The target was a bacterial protein annotated as an mRNA 3'-end processing factor, and the sequence used may represent a single domain. The site spanned helices and loops from both its N-terminal and C-terminal portions.

Target sequence: MAHANPIQIQKYLKGVDYPAHKADLIKNAKKMGADDNVCASLEQLPDKEFQTPADVSEEFKGNSDDQVRH

Starting antibody Fv: VH: EVQLVESGAEVKKPGASVKVSCKASGYTFTNYAIHWVRQAPGQRLEWMGWILIKFDYTKYSQKFQDRVTITRDTSASTAYMELSSLRSEDTAIYYCARLVNLFNWGPDDDEDDDEDYWGQGTLVTVSS VL: QSALTQPASVSGSPGQSITISCTGTSSDVGRYYGVSWFQQHPGKAPKLMLYDDSKRASGVSSRFSGSKSGNTASLTISGLQAEDEADYYCSSISNNLYLVFGGGTKLTVL

Here is the predicted structure of the unmutated complex.
């Protein structure tokens, strides 16, 4: 299971025209040189129209924080 | 030449609000975020929040989220920070800044994103 | 939210090297994001010195260098000069997209 963090993912989404769909994000990430782990993480996104890059980051933020209680 | 120019010093009474402006020039305003940072006399820097200009998307520090509103006017290349229900401990210099971070979007910002730019600071004094 | 911990003060003599530490109190701040370092002289806005742990901002002297190991970032200033006397702040971005500043370190050059 791929778990690229939201900051690493945003590096590969620079230049995306929002609003954007998942396919547009993946296309841009591949153009920017994203590896298979980043692309797999993007494939896990819901198939919806994202209005801002922050909205994309919001889809990833709960994967690590909620599982780690300390 | 990138510049951020803030509005002038303000004197306010407790319970009032203040709105500080930050006019940007020398770059494509909508391609960057603007942060607001304050510093009380002799104290540490405090981050208040930021705005992604293009999207009108904001994040606020938990400390300030009930009292701060960050907005922008893209036609005037100007960001604003409004702080309400002022108290004496809100006496501080308020800075706007364009910082190096991952949320600066635009075709050329990767190549030029090795400098920060700060406004000159706006002193807000809250006194009874 | 995570906090960044810095020593309150550090001192050194002209020509010496000093190191200022910046430790994240949570994995959000110290693991994923590059740490930035700001210099602030009295009465002036902060100035970016380093970003992404170790990259120097434009025009910054090679006497300033940075590193990060685990949850601790370090700013090292070699060949201390009188003008290096200032406050130094580290910063990073949390997973919740908040900017976090350290508490600042006052550098005195004796």
């Amino acid at each position: 299971m791929a778990h690229a963090n939201p900051i690493q993912i945003q590096k590969y989404l620079k230049g995306v025209d929002y609003p954007a769909h998942k396919a547009d994000l993946i296309k841009n990430a591949k153009k920017m040189g994203a590896d298979d782990n980043v692309c797999a993480s993007l494939e896990q996104l819901p198939d919806k129209e994202f209005q801002t890059p922050a909205d994309v980051s919001e889809e990833f933020k709960g994967n690590s924080d909620d599982q780690v209680r300390h | 030449e990138v510049q951020l120019v803030e509005s002038g010093a303000e004197v306010k009474k407790p319970g009032a609000s203040v709105k500080v402006s930050c006019k940007a020039s020398g770059y494509t305003f909508t391609n960057y975020a603007i942060h607001w940072v304050r510093q009380a006399p002799g104290q540490r820097l405090e981050w208040m929040g930021w705005i992604l200009i293009k999207f009108d998307y904001t994040k606020y520090s938990q400390k300030f989220q009930d009292r701060v509103t960050i907005t922008r006017d893209t036609s005037a290349s100007t960001a604003y920070m409004e702080l309400s229900s002022l108290r004496s401990e809100d006496t501080a210099i308020y800075y706007c800044a364009r910082l190096v971070n991952l949320f600066n979007w635009g075709p050329d910002d990767d190549e030029d994103d090795d400098e920060d730019y700060w406004g000159q600071g706006t002193l807000v004094t809250v006194s009874s | 939210q995570s906090a960044l911990t810095q020593p309150a003060s550090v001192s050194g003599s002209p020509g010496q090297s000093i190191t200022i530490s910046c430790t994240g109190t949570s994995s959000d701040v110290g693991r994923y994001y590059g740490v930035s370092w700001f210099q602030q002289h009295p009465g002036k806005a902060p100035k970016l010195m380093l970003y992404d742990d170790s990259k120097r901002a434009s025009g910054v002297s090679s006497r300033f260098s940075g590193s990060k190991s685990g949850n601790t970032a370090s700013l090292t200033i070699s060949g201390l000069q009188a003008e290096d006397e200032a406050d130094y702040y580290c910063s990073s971005i949390s997973n919740n997209l908040y900017l976090v500043f350290g508490g600042g370190t006052k550098l005195t050059v004796l």

Antibody residues are prefixed HC (heavy chain) or LC (light chain) and numbered sequentially along each chain; unprefixed residues belong to the target. All structures were computed, and every statement about binding is a prediction drawn from a modeled interface, not a measurement.

In the starting model, HC F55 lay against Y18, T52 and P53, with HC W105 also on P53. HC L102 and LC Y33 met I7, HC F103 met Q10, and HC K59 paired with E58. Each variant was compared with the parent sequence, the best design up to that point.

## Variant 1

HC Y57K/D108P/E111D was predicted to be beneficial and became the parent sequence. HC Y57 had hydrogen-bonded to E58; the lysine kept its packing on A54 and formed a salt bridge with D55. HC P108 reached K14 and G15, where the aspartate had made no stable contact, while HC position 111 remained unengaged. The pose shifted, and HC G106 gained a backbone hydrogen bond to G15. Both charge pairing and loop packing may have contributed.

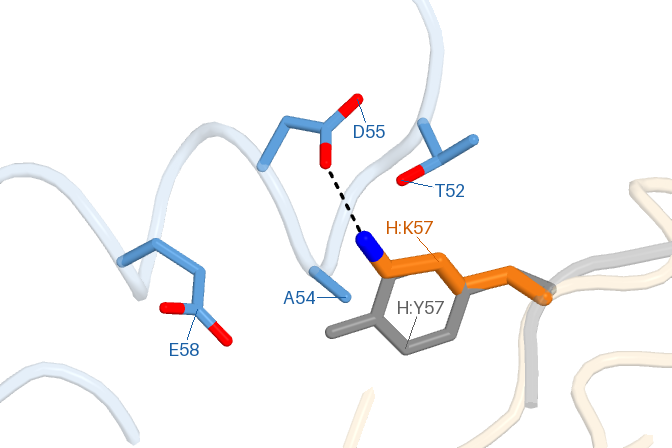
HC Y57K near T52, A54, D55 and E58, with the old side chain gray, the new one orange and target residues blue. Throughout, dashed lines are the polar contacts of just the one model drawn; the text counts only contacts that most of the models share.

## Variant 2

HC K57P/L102P with LC Y33S was predicted to be strongly deleterious. No reliable binding pose emerged. The mutations removed the lysine paired with D55 and two side chains that had grazed the target. Two prolines could also have distorted their loops.

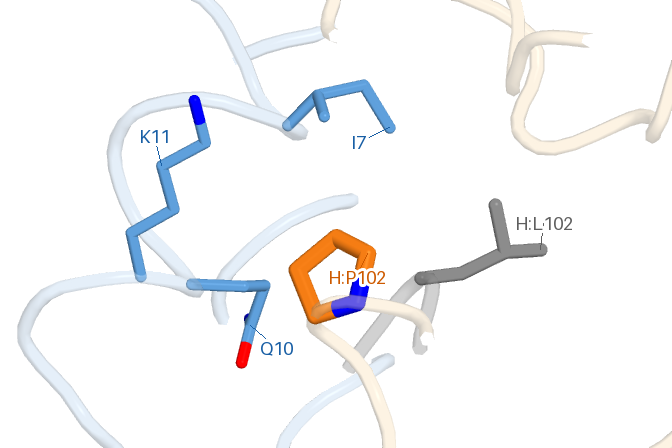
HC L102P near I7, Q10 and K11.

## Variant 3

For HC K54Y/K59R with LC Y33R, the predicted effect was strongly deleterious. The complex could not be modeled with confidence. HC K54 had formed a salt bridge with D17, which tyrosine cannot do, and LC R33 introduced a positive charge where the tyrosine had brushed N5 and R69. Either could have been costly.

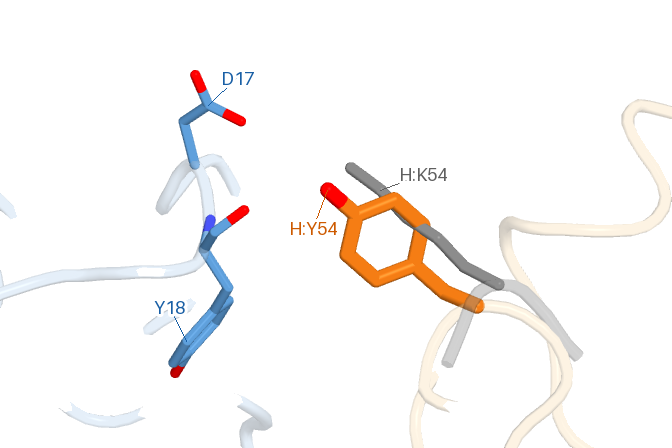
HC K54Y near D17 and Y18, with the variant superposed on the parent pose.

## Variant 4

HC K59R with LC R31S/Y32V was predicted to be neutral and was not retained. HC R59 preserved the salt bridge to E58, suggesting that this substitution alone did not explain variant 3. LC R31S gave up a hydrogen bond to S64 and a salt bridge to D66, and LC V32 packed on P6 instead of N5. New packing of HC N104 on Q10 and HC P108 on M32 may have offset the losses.

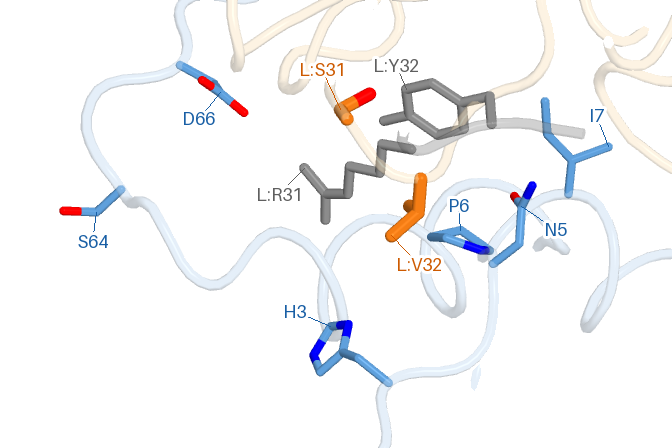
LC R31S/Y32V near N5, P6, S64 and D66.

## Variant 5

HC G106Y/P107D with LC Y32F was predicted to be beneficial, and was carried forward. LC Y32 had packed on N5, whereas LC F32 made a backbone hydrogen bond to it. HC Y106 only grazed G15, losing the glycine's hydrogen bond, and HC D107 lost the proline's slight contact with K14. These contacts did not clearly account for the gain.

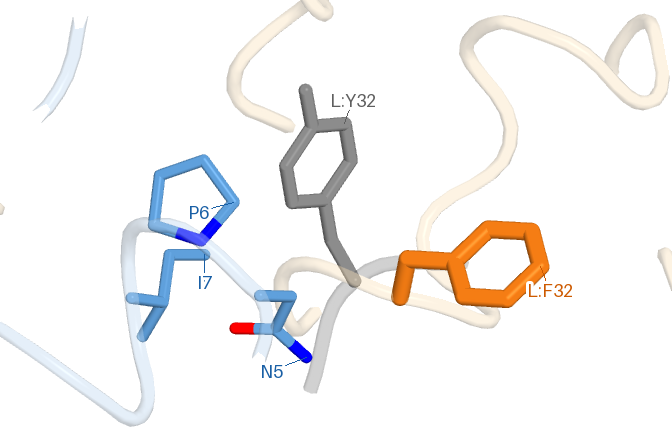
LC Y32F near N5, P6 and I7.

## Variant 6

The single mutation HC F103E was predicted to be strongly deleterious. The phenylalanine had packed against Q10, P53, A54 and S57, bridging two helices, but the glutamate merely brushed K11. The pose shifted, and despite some new packing elsewhere, HC L102 left I7 and HC N104 left K14. A charged side chain was probably a poor substitute for a ring on this uncharged patch.

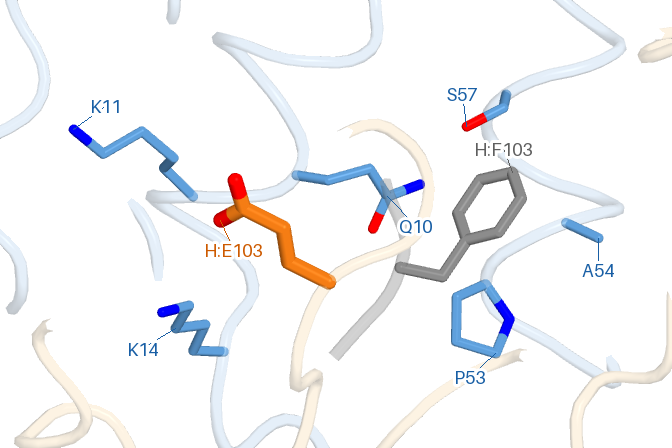
HC F103E near Q10, K11, P53, A54 and S57.

## Variant 7

HC Y106W was predicted to be deleterious. Both rings made only marginal contact with G15, and HC L102 lost its packing on I7. The larger indole may have disturbed the loop without adding useful contact.

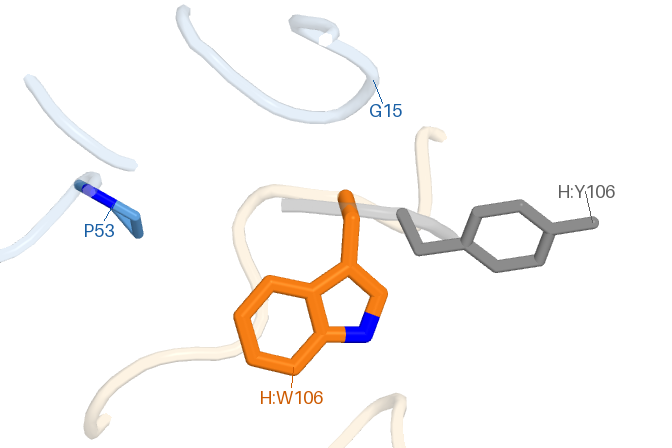
HC Y106W near G15 and P53.

## Variant 8

A deleterious effect was predicted for HC W105Y. Tyrosine still packed on Y18 and P53, but HC F103 lost Q10 and P53, and HC N104 lost K14, while HC L102 gained P6. The tryptophan's bulk may therefore have helped position its neighbors.

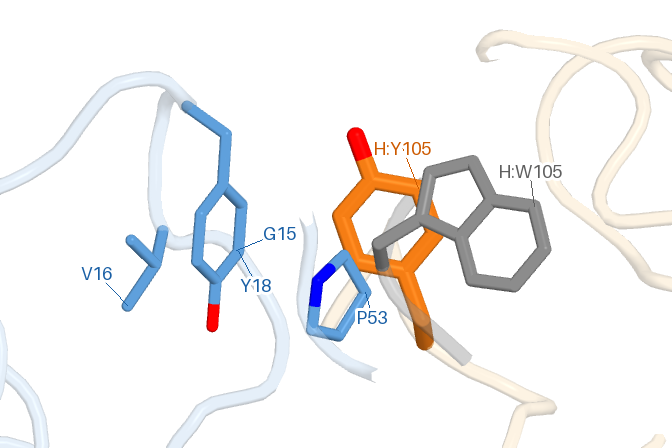
HC W105Y near G15, V16, Y18 and P53.

## Variant 9

Together, HC F55Y/L102Y/F103G were predicted to be deleterious. The two tyrosines kept their predecessors' partners: Y18, T52 and P53 for HC Y55, and I7 for HC Y102. HC G103 lost all of the phenylalanine's packing, the pose moved, and LC Y33 left I7. Removal of the ring was the likeliest cause, in line with variant 6.

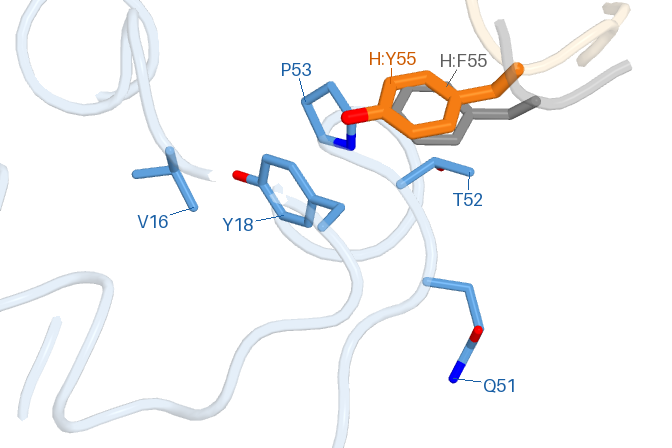
HC F55Y near Y18, T52 and P53.

## Variant 10

HC D110E was predicted to be deleterious. The aspartate had barely reached K14, whereas the glutamate variant made a backbone hydrogen bond to it. The contacts did not explain the outcome.

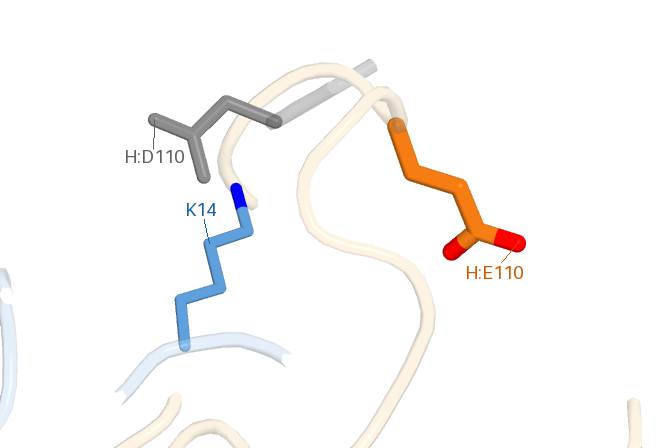
HC D110E near K14.

## Variant 11

Combining HC F55V/Y106S with LC N96D was predicted to be strongly deleterious. No dependable pose was obtained. HC Y106 and LC N96 had only skimmed G15 and K61, respectively, whereas HC F55 had covered Y18, T52 and P53. Valine may have been too small for that surface, although its effect was not isolated.

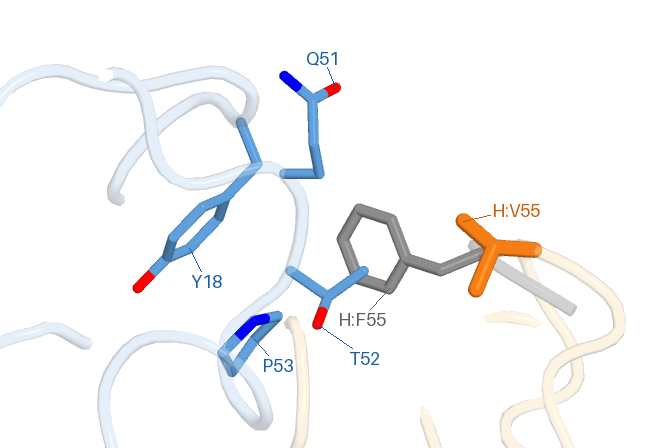
HC F55V near Y18, T52 and P53.

## Variant 12

HC L52D/F103T with LC D52E was predicted to be deleterious. HC T103 made no stable contact, and HC position 52 remained peripheral. In the shifted pose, LC E52 reached I7, HC W105 reached A54 and HC Y106 reached P53, while HC L102 left I7. The new contacts apparently did not compensate for the missing phenylalanine.

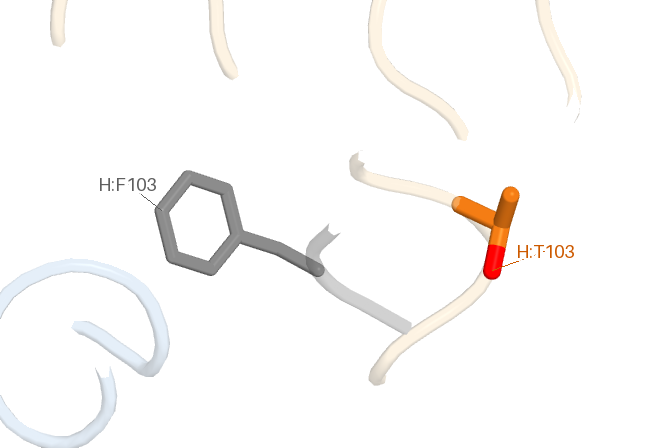
HC F103T, with the parent superposed on the new pose and no target residue near enough to draw.

## Variant 13

The prediction for HC F103N with LC Y33I/L97F was deleterious. HC N103 lost the phenylalanine's contacts, and the pose changed. LC I33 kept P6 and I7 and added N5, while LC F97 kept S57 but exchanged E58 for Q10. A ring supplied by the light chain thus seemed unable to replace HC F103.

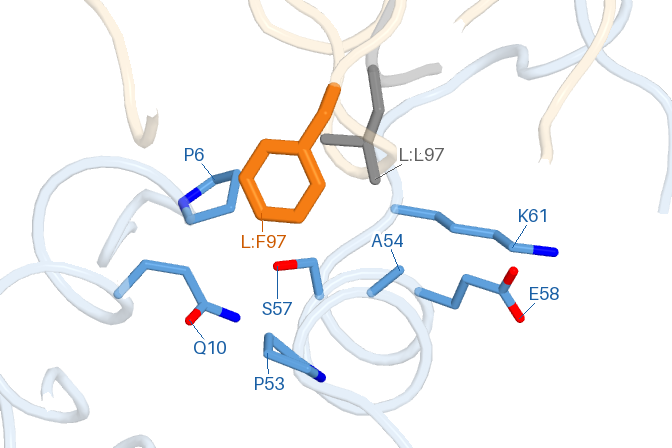
LC L97F near Q10, S57 and E58.

## Variant 14

LC G34F was predicted to be beneficial and gave the next parent sequence. The glycine had scarcely contacted I7, whereas the phenylalanine packed against it. HC L102 also gained Q10, and LC S26 formed hydrogen bonds with the D65 backbone and with D66. The ring probably filled vacant space beside the hydrophobic isoleucine.

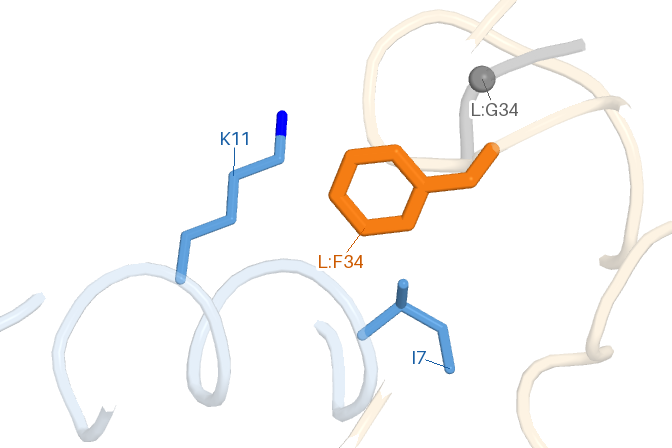
LC G34F near I7 and K11.

## Variant 15

HC F55Y with LC G30E/N95V was predicted to be strongly deleterious. HC Y55 kept the same partners. LC N95 had packed on P6, G62 and N63 and hydrogen-bonded to the backbone of the latter two; valine, which lacks a polar side chain, only grazed K61. LC E30 made no stable contact and may have been repelled by D65. As the pose shifted, HC N104 lost K14 and G15 to HC P108, and LC S26 lost D65. Disruption of the asparagine's network was a plausible main cause.

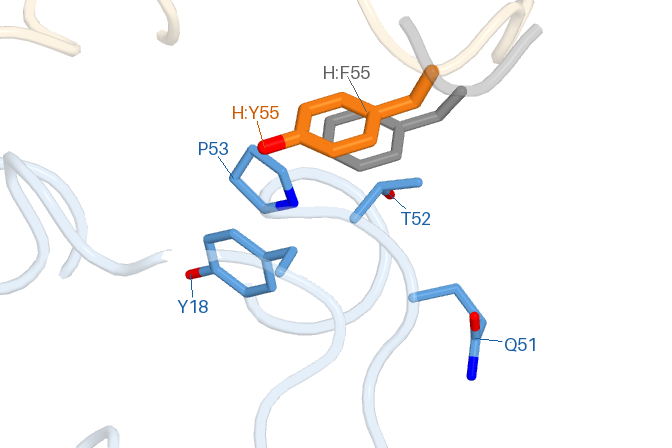
HC F55Y near Y18, Q51, T52 and P53.

## Variant 16

HC N104S was predicted to be neutral, leaving the parent sequence unchanged. Serine retained the packing on K14 but not the backbone hydrogen bond to G15, which therefore appeared dispensable.

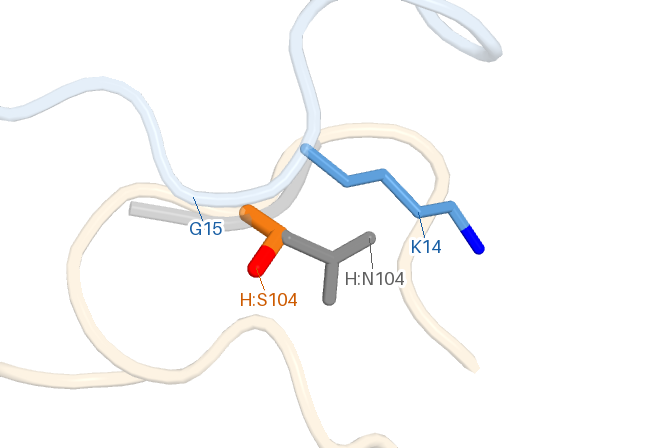
HC N104S near K14 and G15.

## Variant 17

A strongly deleterious effect was predicted for HC F55Y/N101E with LC F32Y. LC Y32 kept N5 and Q8 but lost the phenylalanine's packing on D65 and V68. HC Y55 retained its contacts, HC position 101 stayed clear of the target, and HC N104 lost K14 and G15. The added hydroxyls or the new charge may have unsettled the loops, but the contacts did not single out a cause.

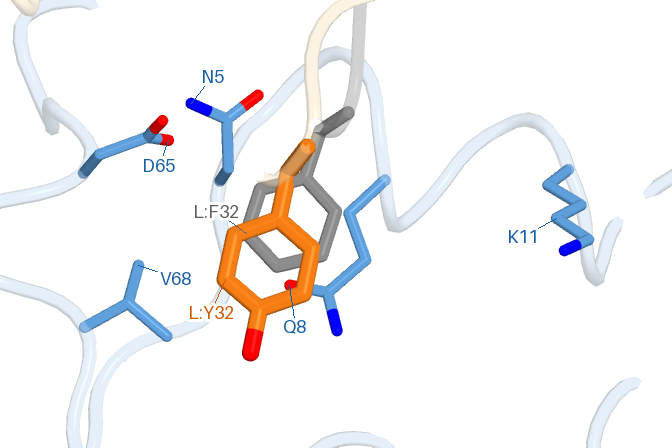
LC F32Y near N5, Q8, D65 and V68.

## Variant 18

HC L52H with LC I93L/N96D was predicted to be strongly deleterious. Modeling yielded no credible pose. HC L52 had lightly touched P53 and A54, LC I93 had grazed I7, and LC N96 had packed on K61. Although aspartate might seem to suit that lysine, both variants containing LC N96D lacked a reliable pose, possibly because E58 and other acidic residues lay nearby.

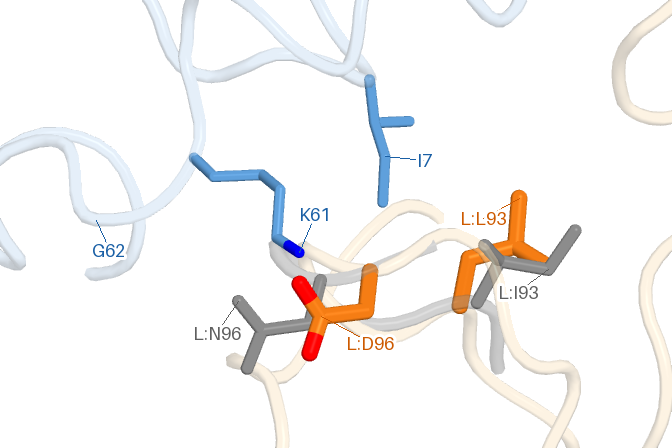
LC I93L/N96D near I7, K61 and G62.

## Final design and target preferences

Variant 14 was the best design overall, carrying HC Y57K/G106Y/P107D/D108P/E111D and LC Y32F/G34F. It was predicted to bind far better than the starting antibody, with a confidently modeled interface.

Final sequence: VH: EVQLVESGAEVKKPGASVKVSCKASGYTFTNYAIHWVRQAPGQRLEWMGWILIKFDKTKYSQKFQDRVTITRDTSASTAYMELSSLRSEDTAIYYCARLVNLFNWYDPDDDDDDEDYWGQGTLVTVSS VL: QSALTQPASVSGSPGQSITISCTGTSSDVGRFYFVSWFQQHPGKAPKLMLYDDSKRASGVSSRFSGSKSGNTASLTISGLQAEDEADYYCSSISNNLYLVFGGGTKLTVL

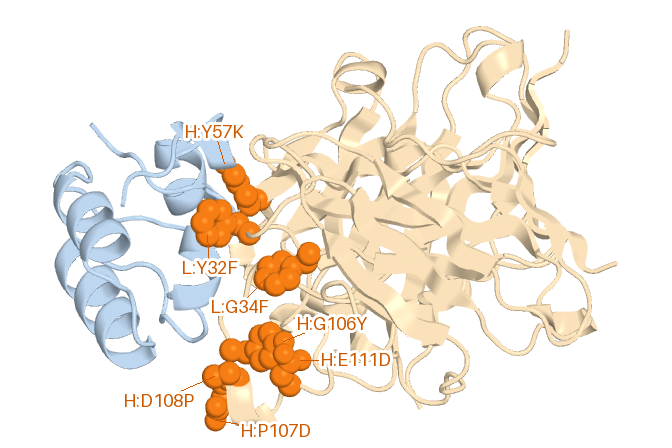
The final complex, with the target pale blue, the antibody pale orange and side chains that differ from the start as orange spheres.

The predictions favored an aromatic core: HC F103 across Q10, P53 and A54, and HC W105 and HC F55 against Y18 and P53. I7 was best served by hydrophobic cover from HC L102, LC Y33 and LC F34, with LC F32 packing nearby on N5, Q8, D65 and V68. Acidic D55 and E58 were matched by positive charges at HC positions 57 and 59, and the G62–N63 backbone by hydrogen bonds from LC N95. HC position 104 tolerated either asparagine or serine.

The predictions disfavored small, polar or charged replacements for HC F103, as well as HC W105Y, HC Y106W and HC D110E. HC F55Y, LC N95V, LC N96D and prolines at HC positions 57 and 102 appeared only in deleterious combinations, so their individual costs remained uncertain.